# Reading a nanobody interface with single-stranded DNA-binding protein 2

The starting design was a nanobody lying across the strands of the SSB domain of single-stranded DNA-binding protein 2 from Streptomyces coelicolor. Every structure and outcome here was computed; none was measured.

Target: MAGETVITVVGNLVDDPELRFTPSGAAVAKFRVASTPRTFDRQTNEWKDGESLFLTCSVWRQAAENVAESLQRGMRVIVQGRLKQRSYEDREGVKRTVYELDVDEVGASL

Starting design: EVQLVESGGRLVRTGGSLRLSCAASGLTSGTYLDSWFRQAPGKEREVVADIVGAAGEIWHADFVKGRFTISRDNAKNTVYLQMNSLKPEDTAVYYCARAFPLWPDEGVHWGQGTQVTVSS

Predicted structure:
């Protein structure tokens, strides 16, 4: 696929993965990753946490079941996938735009 | 809202081939799965094949493996089912579906179905 935005994110799971199944029986797992960059503060000569990036990730089929069994809140992970935008209208009629990562690879980072 | 329209169902002879199309309208992006189901008279609807999102993983039910192939043309927002080596037991109404299993827009959208009849 030309034009897809592939990114790699290193961060920590915010919550335990949520596992669901479609009507056809395909597994999908959702998890959120918080990536917090550190920047060097020359005034204090210390590394400081920057603002966190939170990214919702989804992974399908066997990888989804493996994620649900193997990963949990707080674990540090490396995730690579295709970044997608999704728009919807909430219960109050307000249009929302969210970004999700369609995961190609995920693993624990030590 | 997503709408799905199947086409391509017709009468074919045993051993023949047929390609079904499922044209999706309405913009969708994000996490979803497209699938083909079928329902023969007097039987429950059964899943035939599915494909994850725009570039996702493909799965086929064992009873069609090696004979049917699901595919997707992302530019046309269309899902296909190539059916080869057709048998009389493949006679059914074939439905396409698009599922969004993750909240907030969780749901399943179904097409109207297209009749496939395989003669002896």
């Amino acid at each position: 696929m030309a034009g897809e935005t592939v990114i790699t994110v290193v961060g920590n799971l915010v919550d335990d993965p949520e596992l669901r199944f479609t009507p056809s029986g395909a597994a999908v797992a959702k998890f959120r990753v918080a990536s917090t960059p550190r920047t060097f503060d020359r005034q204090t000569n210390e590394w400081k946490d920057g603002e966190s990036l939170f990214l919702t990730c989804s992974v399908w089929r066997q990888a989804a079941e493996n994620v649900a069994e193997s990963l949990q809140r707080g674990m540090r992970v490396i995730v690579q996938g295709r970044l997608k935008q999704r728009s919807y209208e909430d219960r109050e009629g307000v249009k929302r735009t969210v970004y999700e990562l369609d995961v190609d690879e995920v693993g624990a980072s030590l | 809202e997503v709408q799905l329209v199947e086409s391509g169902g017709r009468l074919v002879r045993t051993g023949g081939s047929l390609r079904l199309s499922c044209a999706a309208s309405g913009l969708t992006s994000g996490t979803y799965l497209d699938s083909w189901f079928r329902q023969a008279p007097g039987k429950e609807r059964e899943v035939v094949a599915d494909i994850v999102g725009a570039a996702g993983e493909i799965w086929h039910a064992d009873f069609v493996k090696g004979r049917f192939t699901i595919s997707r043309d992302n530019a046309k927002n269309t899902v296909y089912l190539q059916m080869n080596s057709l048998k009389p037991e493949d006679t059914a109404v074939y439905y396409c579906a698009r599922a969004f299993p993750l909240w907030p827009d969780e749901g399943v959208h179904w097409g109207q179905g297209t009749q496939v009849t395989v003669s002896s």

Numbering is sequential along each chain, not by an antibody scheme. All three binder CDR loops met at target W60, through T31, L33, V52 and P101. Next to it, binder D50 and E57 formed salt bridges with target R61. Framework residues F37 and V47 covered the target's P23–S24 loop, while CDR3 reached target R20, R86 and Y88.

## 1. Position 52

The first replacement was V to F at position 52 in CDR2, where valine rested on target W60. The calculation disfavored it. No reliable pose emerged, perhaps because the phenyl ring needed more room than the site offered.

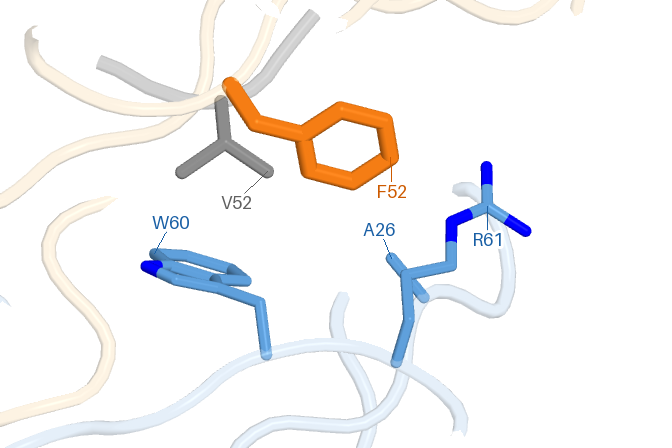
V to F at position 52, with the old side chain gray, the new orange, and target A26, W60 and R61 blue. Dashes in these pictures mark polar contacts in a single prediction; the description keeps to bonds found in a majority of the models.

## 2. Position 103

In CDR3, W to Q at position 103 removed a tryptophan that only grazed target K30. The variant came out ahead in the prediction and became the best design so far. Glutamine merely brushed target R86, and binder P104 left target Y88, so the contacts did not explain the gain.

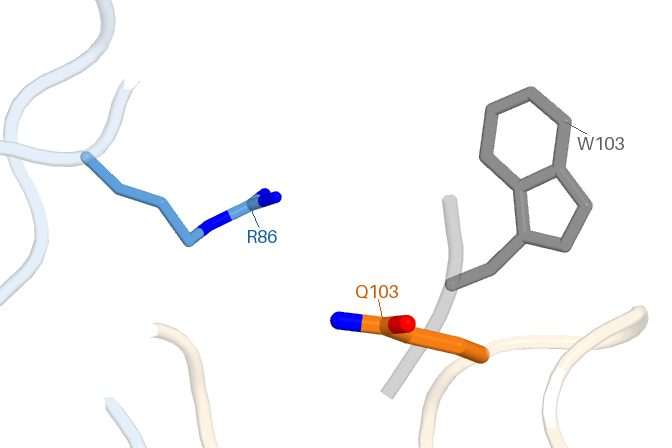
W to Q at position 103, with target R86.

## 3. Position 101

P to A at position 101 replaced a CDR3 proline lying against target T22, V28 and W60. This was predicted to strengthen binding and was carried forward. Alanine kept only W60, and some nearby packing went too, but binder L27 gained target S87 and binder T31 gained packing and a backbone hydrogen bond with target E100. A less constrained CDR3 may have let CDR1 settle closer.

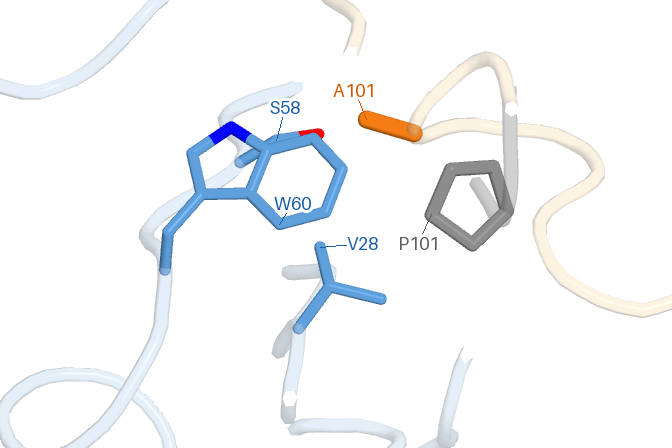
P to A at position 101, the old binder laid onto the new pose, with target V28, S58 and W60.

## 4. Positions 55 and 57

This CDR2 variant combined A to W at position 55 with E to Y at position 57. The alanine skimmed target R82; the glutamate held target R61 by packing, a salt bridge and a backbone hydrogen bond. The pair underperformed badly in silico. It could not be placed with confidence, and added bulk, the lost charge or both may have been responsible.

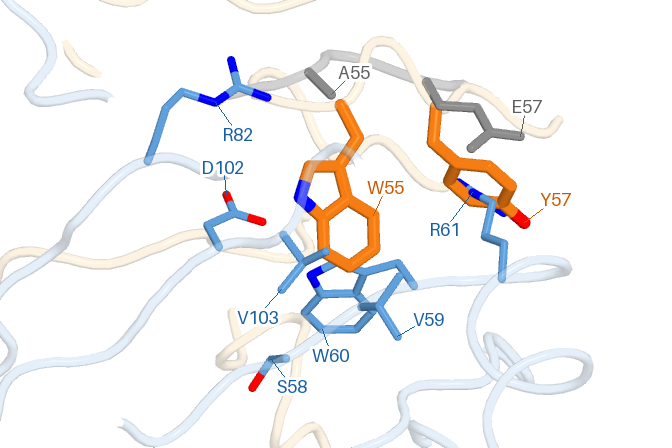
A to W at position 55 and E to Y at position 57, laid onto the earlier design's pose, near target R61 and R82.

## 5. Position 52

V to Y at position 52 changed a valine now touching target W60 and R61. It was predicted to weaken binding. Tyrosine kept both partners, but binder E57 lost its packing and backbone hydrogen bond to target R61, which binder W59 now touched. The ring probably disturbed the fit around that arginine.

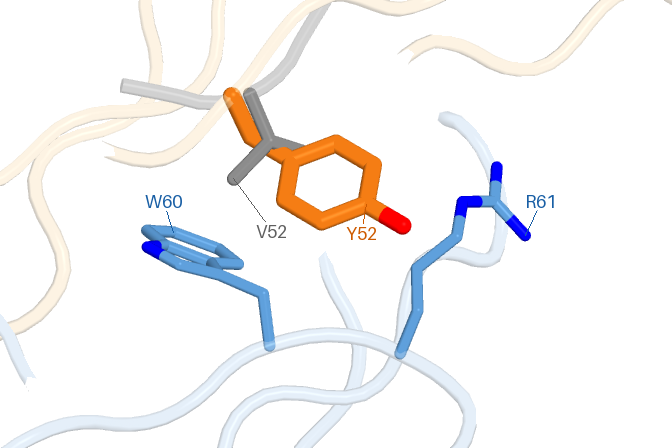
V to Y at position 52, beside target W60 and R61.

## 6. Positions 31 and 100

T to R at position 31 came with F to D at position 100. The threonine contacted target W60, E100 and D102, and the phenylalanine leaned on target R86. The calculation strongly disfavored the combination. With no dependable pose, the cause remained open, though arginine may have been too long for the CDR1 site.

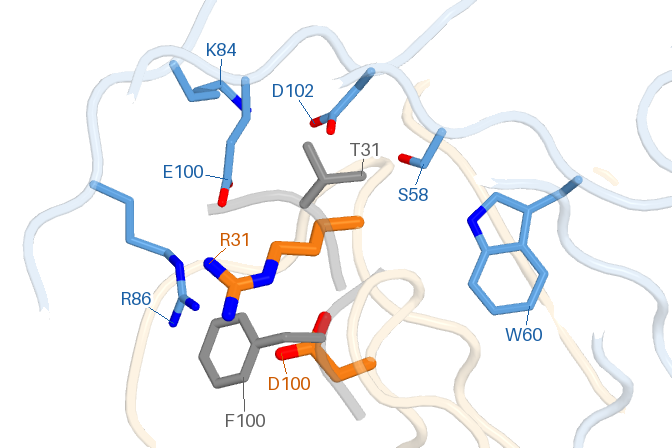
T to R at position 31 and F to D at position 100, with target W60, R86, E100 and D102.

## 7. Position 31

T to D at position 31 altered that threonine alone, amid target W60, E100 and D102. The variant fell far behind in the prediction. Aspartate hydrogen-bonded to target S58 and W60 but sat close to target D102, and repulsion between the carboxylates likely outweighed those bonds.

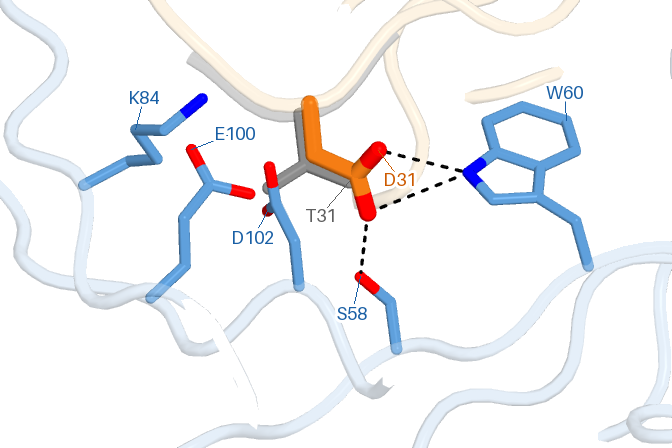
T to D at position 31, among target S58, W60, E100 and D102.

## 8. Position 50

D to E at position 50 lengthened a CDR2 acid that hydrogen-bonded to target S24 and paired with target R61. It was predicted to destabilize the complex. Both interactions survived, but binder E57 lost its packing and salt bridge with that arginine, suggesting that the extra methylene upset a shared arrangement.

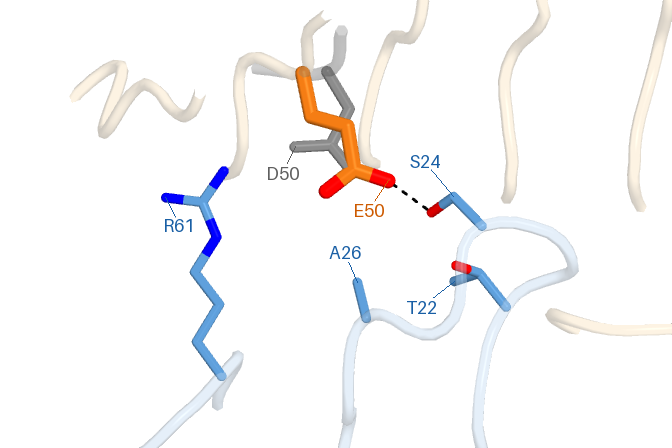
D to E at position 50, with target S24 and R61.

## 9. Positions 53 and 55

G to P at position 53 accompanied A to L at position 55. The glycine had no lasting target contact, and the alanine hardly reached target R82. Together they underperformed in silico. Leucine met target D104, while proline found no partner. Backbone strain or a nonpolar group beside an acid could each have contributed.

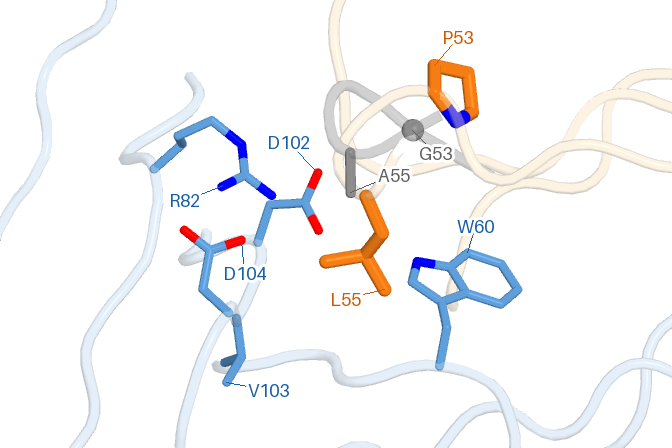
G to P at position 53 and A to L at position 55, with target R82 and D104.

## 10. Position 54

A to S at position 54 added a hydroxyl to a CDR2 alanine resting against target R82. The prediction was essentially unchanged, and alanine stayed. Serine hydrogen-bonded to the arginine, perhaps only repaying the cost of shedding water.

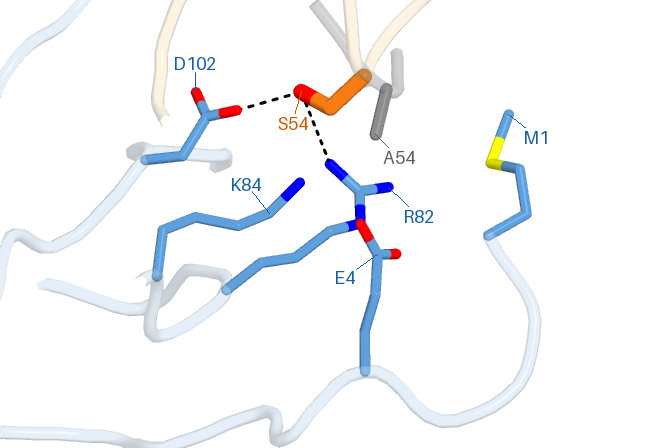
A to S at position 54, near target R82, K84 and D102.

## 11. Position 50

D to L at position 50 exchanged the partner of target S24 and R61 for a similarly sized hydrocarbon. Predicted binding weakened sharply. The variant had no convincing pose, plausibly because leucine could supply neither the hydrogen bond nor the salt bridge.

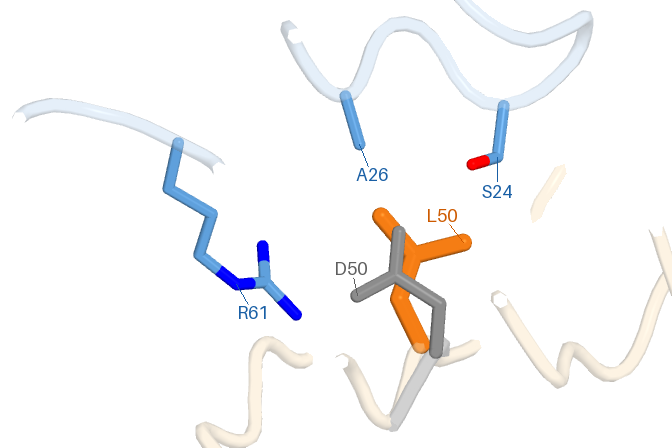
D to L at position 50, laid onto the earlier design's pose, with target S24, A26 and R61.

## 12. Position 54

A to W at position 54 put an indole where a methyl had touched target R82. The calculation showed no real preference, so it was not kept. Tryptophan packed against target M1 and E4 and hydrogen-bonded to the latter, while binder N74 lost target M1, possibly an even trade.

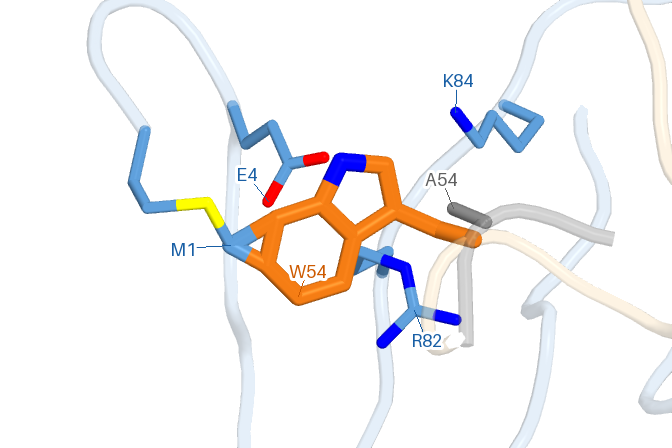
A to W at position 54, with target M1, E4 and R82.

## 13. Positions 55 and 100

A to R at position 55 was paired with F to D at position 100, replacing a glancing contact with target R82 and packing against target R86. The variant drew level in silico and was not adopted. The new arginine formed a salt bridge with target D104 and a hydrogen bond to the target V103 backbone; the aspartate paired with target R86. Packing lost at binder L27, T31 and V52 may have offset these gains.

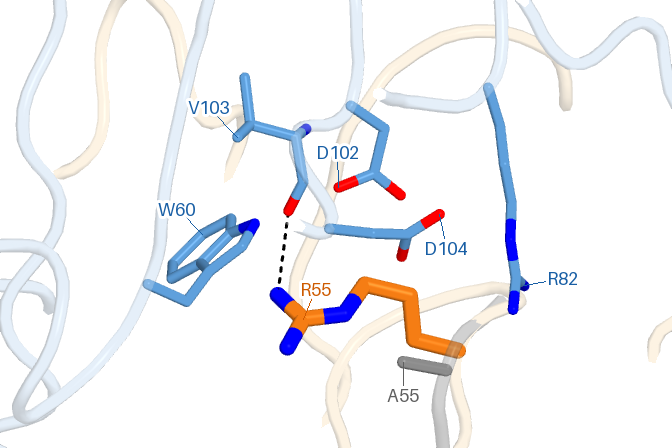
A to R at position 55, with target R82, D102, V103 and D104.

## 14. Position 105

D to S at position 105 removed a CDR3 acid that by then had no consistent target partner. Predicted binding hardly moved, and aspartate remained. Serine made a hydrogen bond to target R20, apparently of little net value.

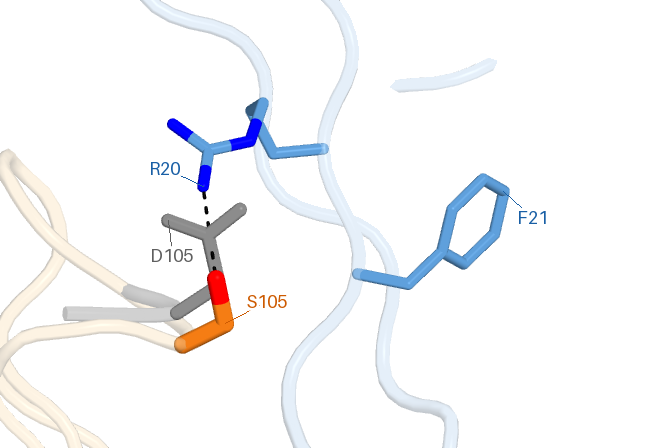
D to S at position 105, beside target R20 and F21.

## 15. Positions 31 and 33

In CDR1, T to N at position 31 joined L to A at position 33. Both old residues touched target W60, the threonine also target E100 and D102. The variant outperformed the best design so far in silico and took its place. Those contacts persisted, asparagine added a hydrogen bond to target W60, and the binder A54 backbone gained one to target D102. The neutral amide, the smaller neighbor or both may have helped; neither was tested alone.

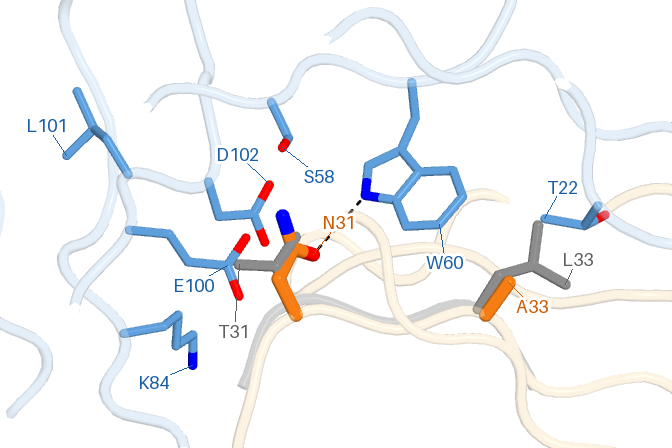
T to N at position 31 and L to A at position 33, with target W60, E100 and D102.

## 16. Position 54

A to S at position 54 recurred, with the alanine now packed against target R82 and bonded through its backbone to target R82 and D102. The result was a near tie in the prediction, leaving alanine in place. Serine added hydrogen bonds to target K84 and D102, which may have been about as well served by water.

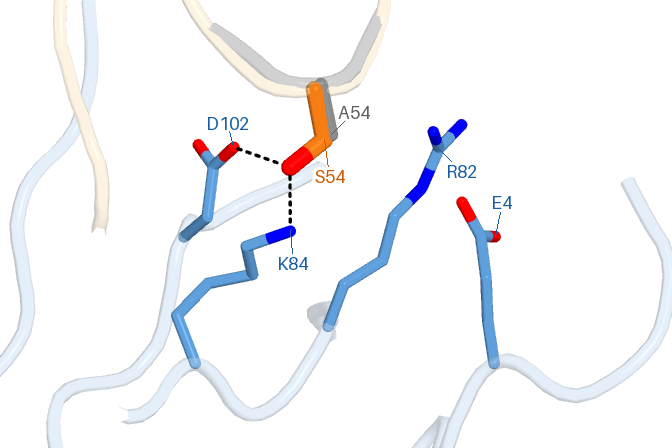
A to S at position 54, among target E4, R82, K84 and D102.

## 17. Position 55

A to E at position 55 introduced an acid where alanine lightly touched target R82. It was disfavored by the calculation. Glutamate formed a salt bridge with that arginine but approached target D104, and binder A54 lost its backbone bond to target R82. Those costs probably exceeded the benefit.

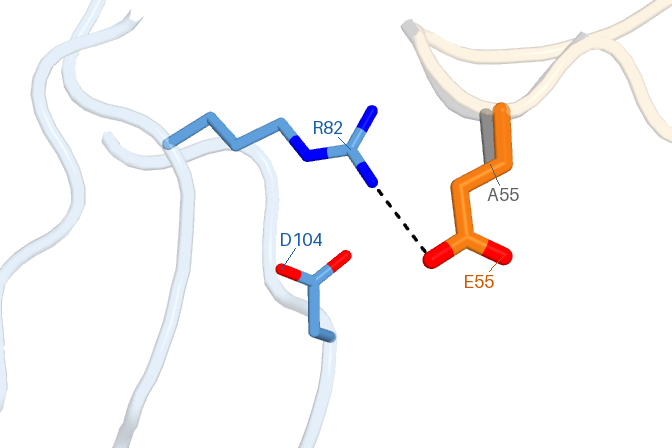
A to E at position 55, with target R82 and D104.

## 18. Position 27

L to K at position 27 replaced a CDR1 leucine lying on target S87 and Y88. Computed binding stayed about the same, and leucine was retained. Lysine only grazed target S87, suggesting that this packing contributed little.

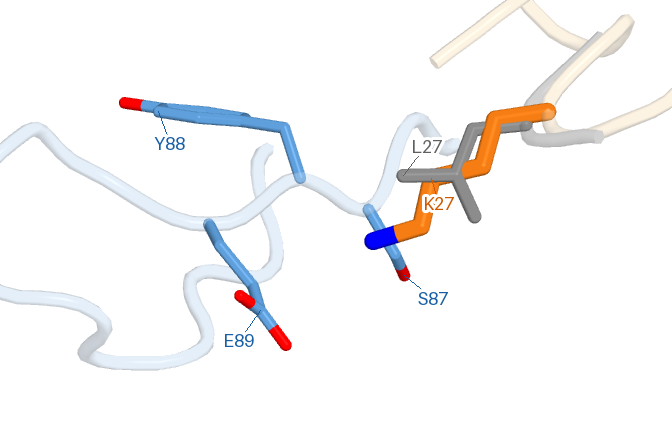
L to K at position 27, near target S87, Y88 and E89.

## 19. Position 52

V to K at position 52 brought a charge to the valine's seat on target W60 and R61. It came out behind in the prediction. Lysine kept target W60 and paired with target D102, but lost target R61 and lay near target R82. Repulsion and a poorer fit for a longer side chain were plausible causes.

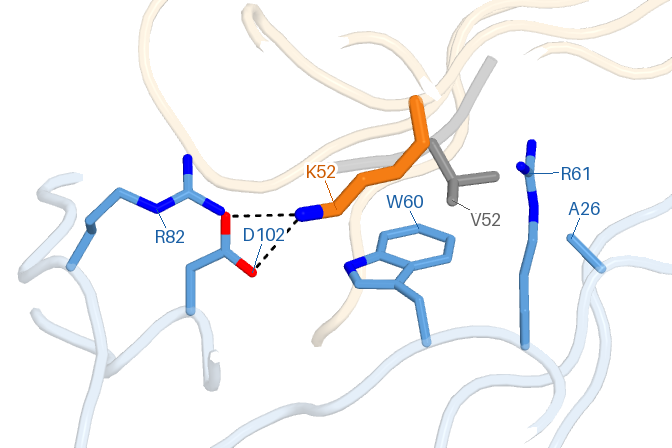
V to K at position 52, with target W60, R61, R82 and D102.

## What this target wants from a binder

The best design overall was variant 15, which came out far ahead of the start in the prediction. It carried W to Q at position 103, P to A at position 101, T to N at position 31 and L to A at position 33, and its interface was modelled with confidence.

Final design: EVQLVESGGRLVRTGGSLRLSCAASGLTSGNYADSWFRQAPGKEREVVADIVGAAGEIWHADFVKGRFTISRDNAKNTVYLQMNSLKPEDTAVYYCARAFALQPDEGVHWGQGTQVTVSS

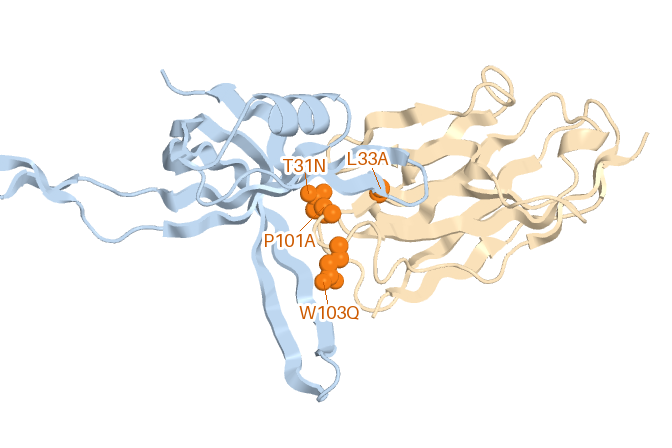
The final complex, target pale blue and binder pale orange, with side chains that differ from the start as orange spheres.

The predictions favored compact side chains around target W60: valine at binder position 52, alanine at 101, and a neutral asparagine at 31 together with alanine at 33. At 50 they favored aspartate, linking target S24 and R61, over a longer acid or a hydrocarbon. Binder E57 also held that arginine but was never changed alone, and the framework contacts went untested. Glutamine was preferred to tryptophan at 103, for unclear reasons.

The calculations argued against larger residues at binder position 52 and against acids at 31 or 55, near target D102 and D104. Binder positions 27, 54 and 105 tolerated the replacements tried, and extra hydrogen bonds at the latter two brought no clear predicted gain.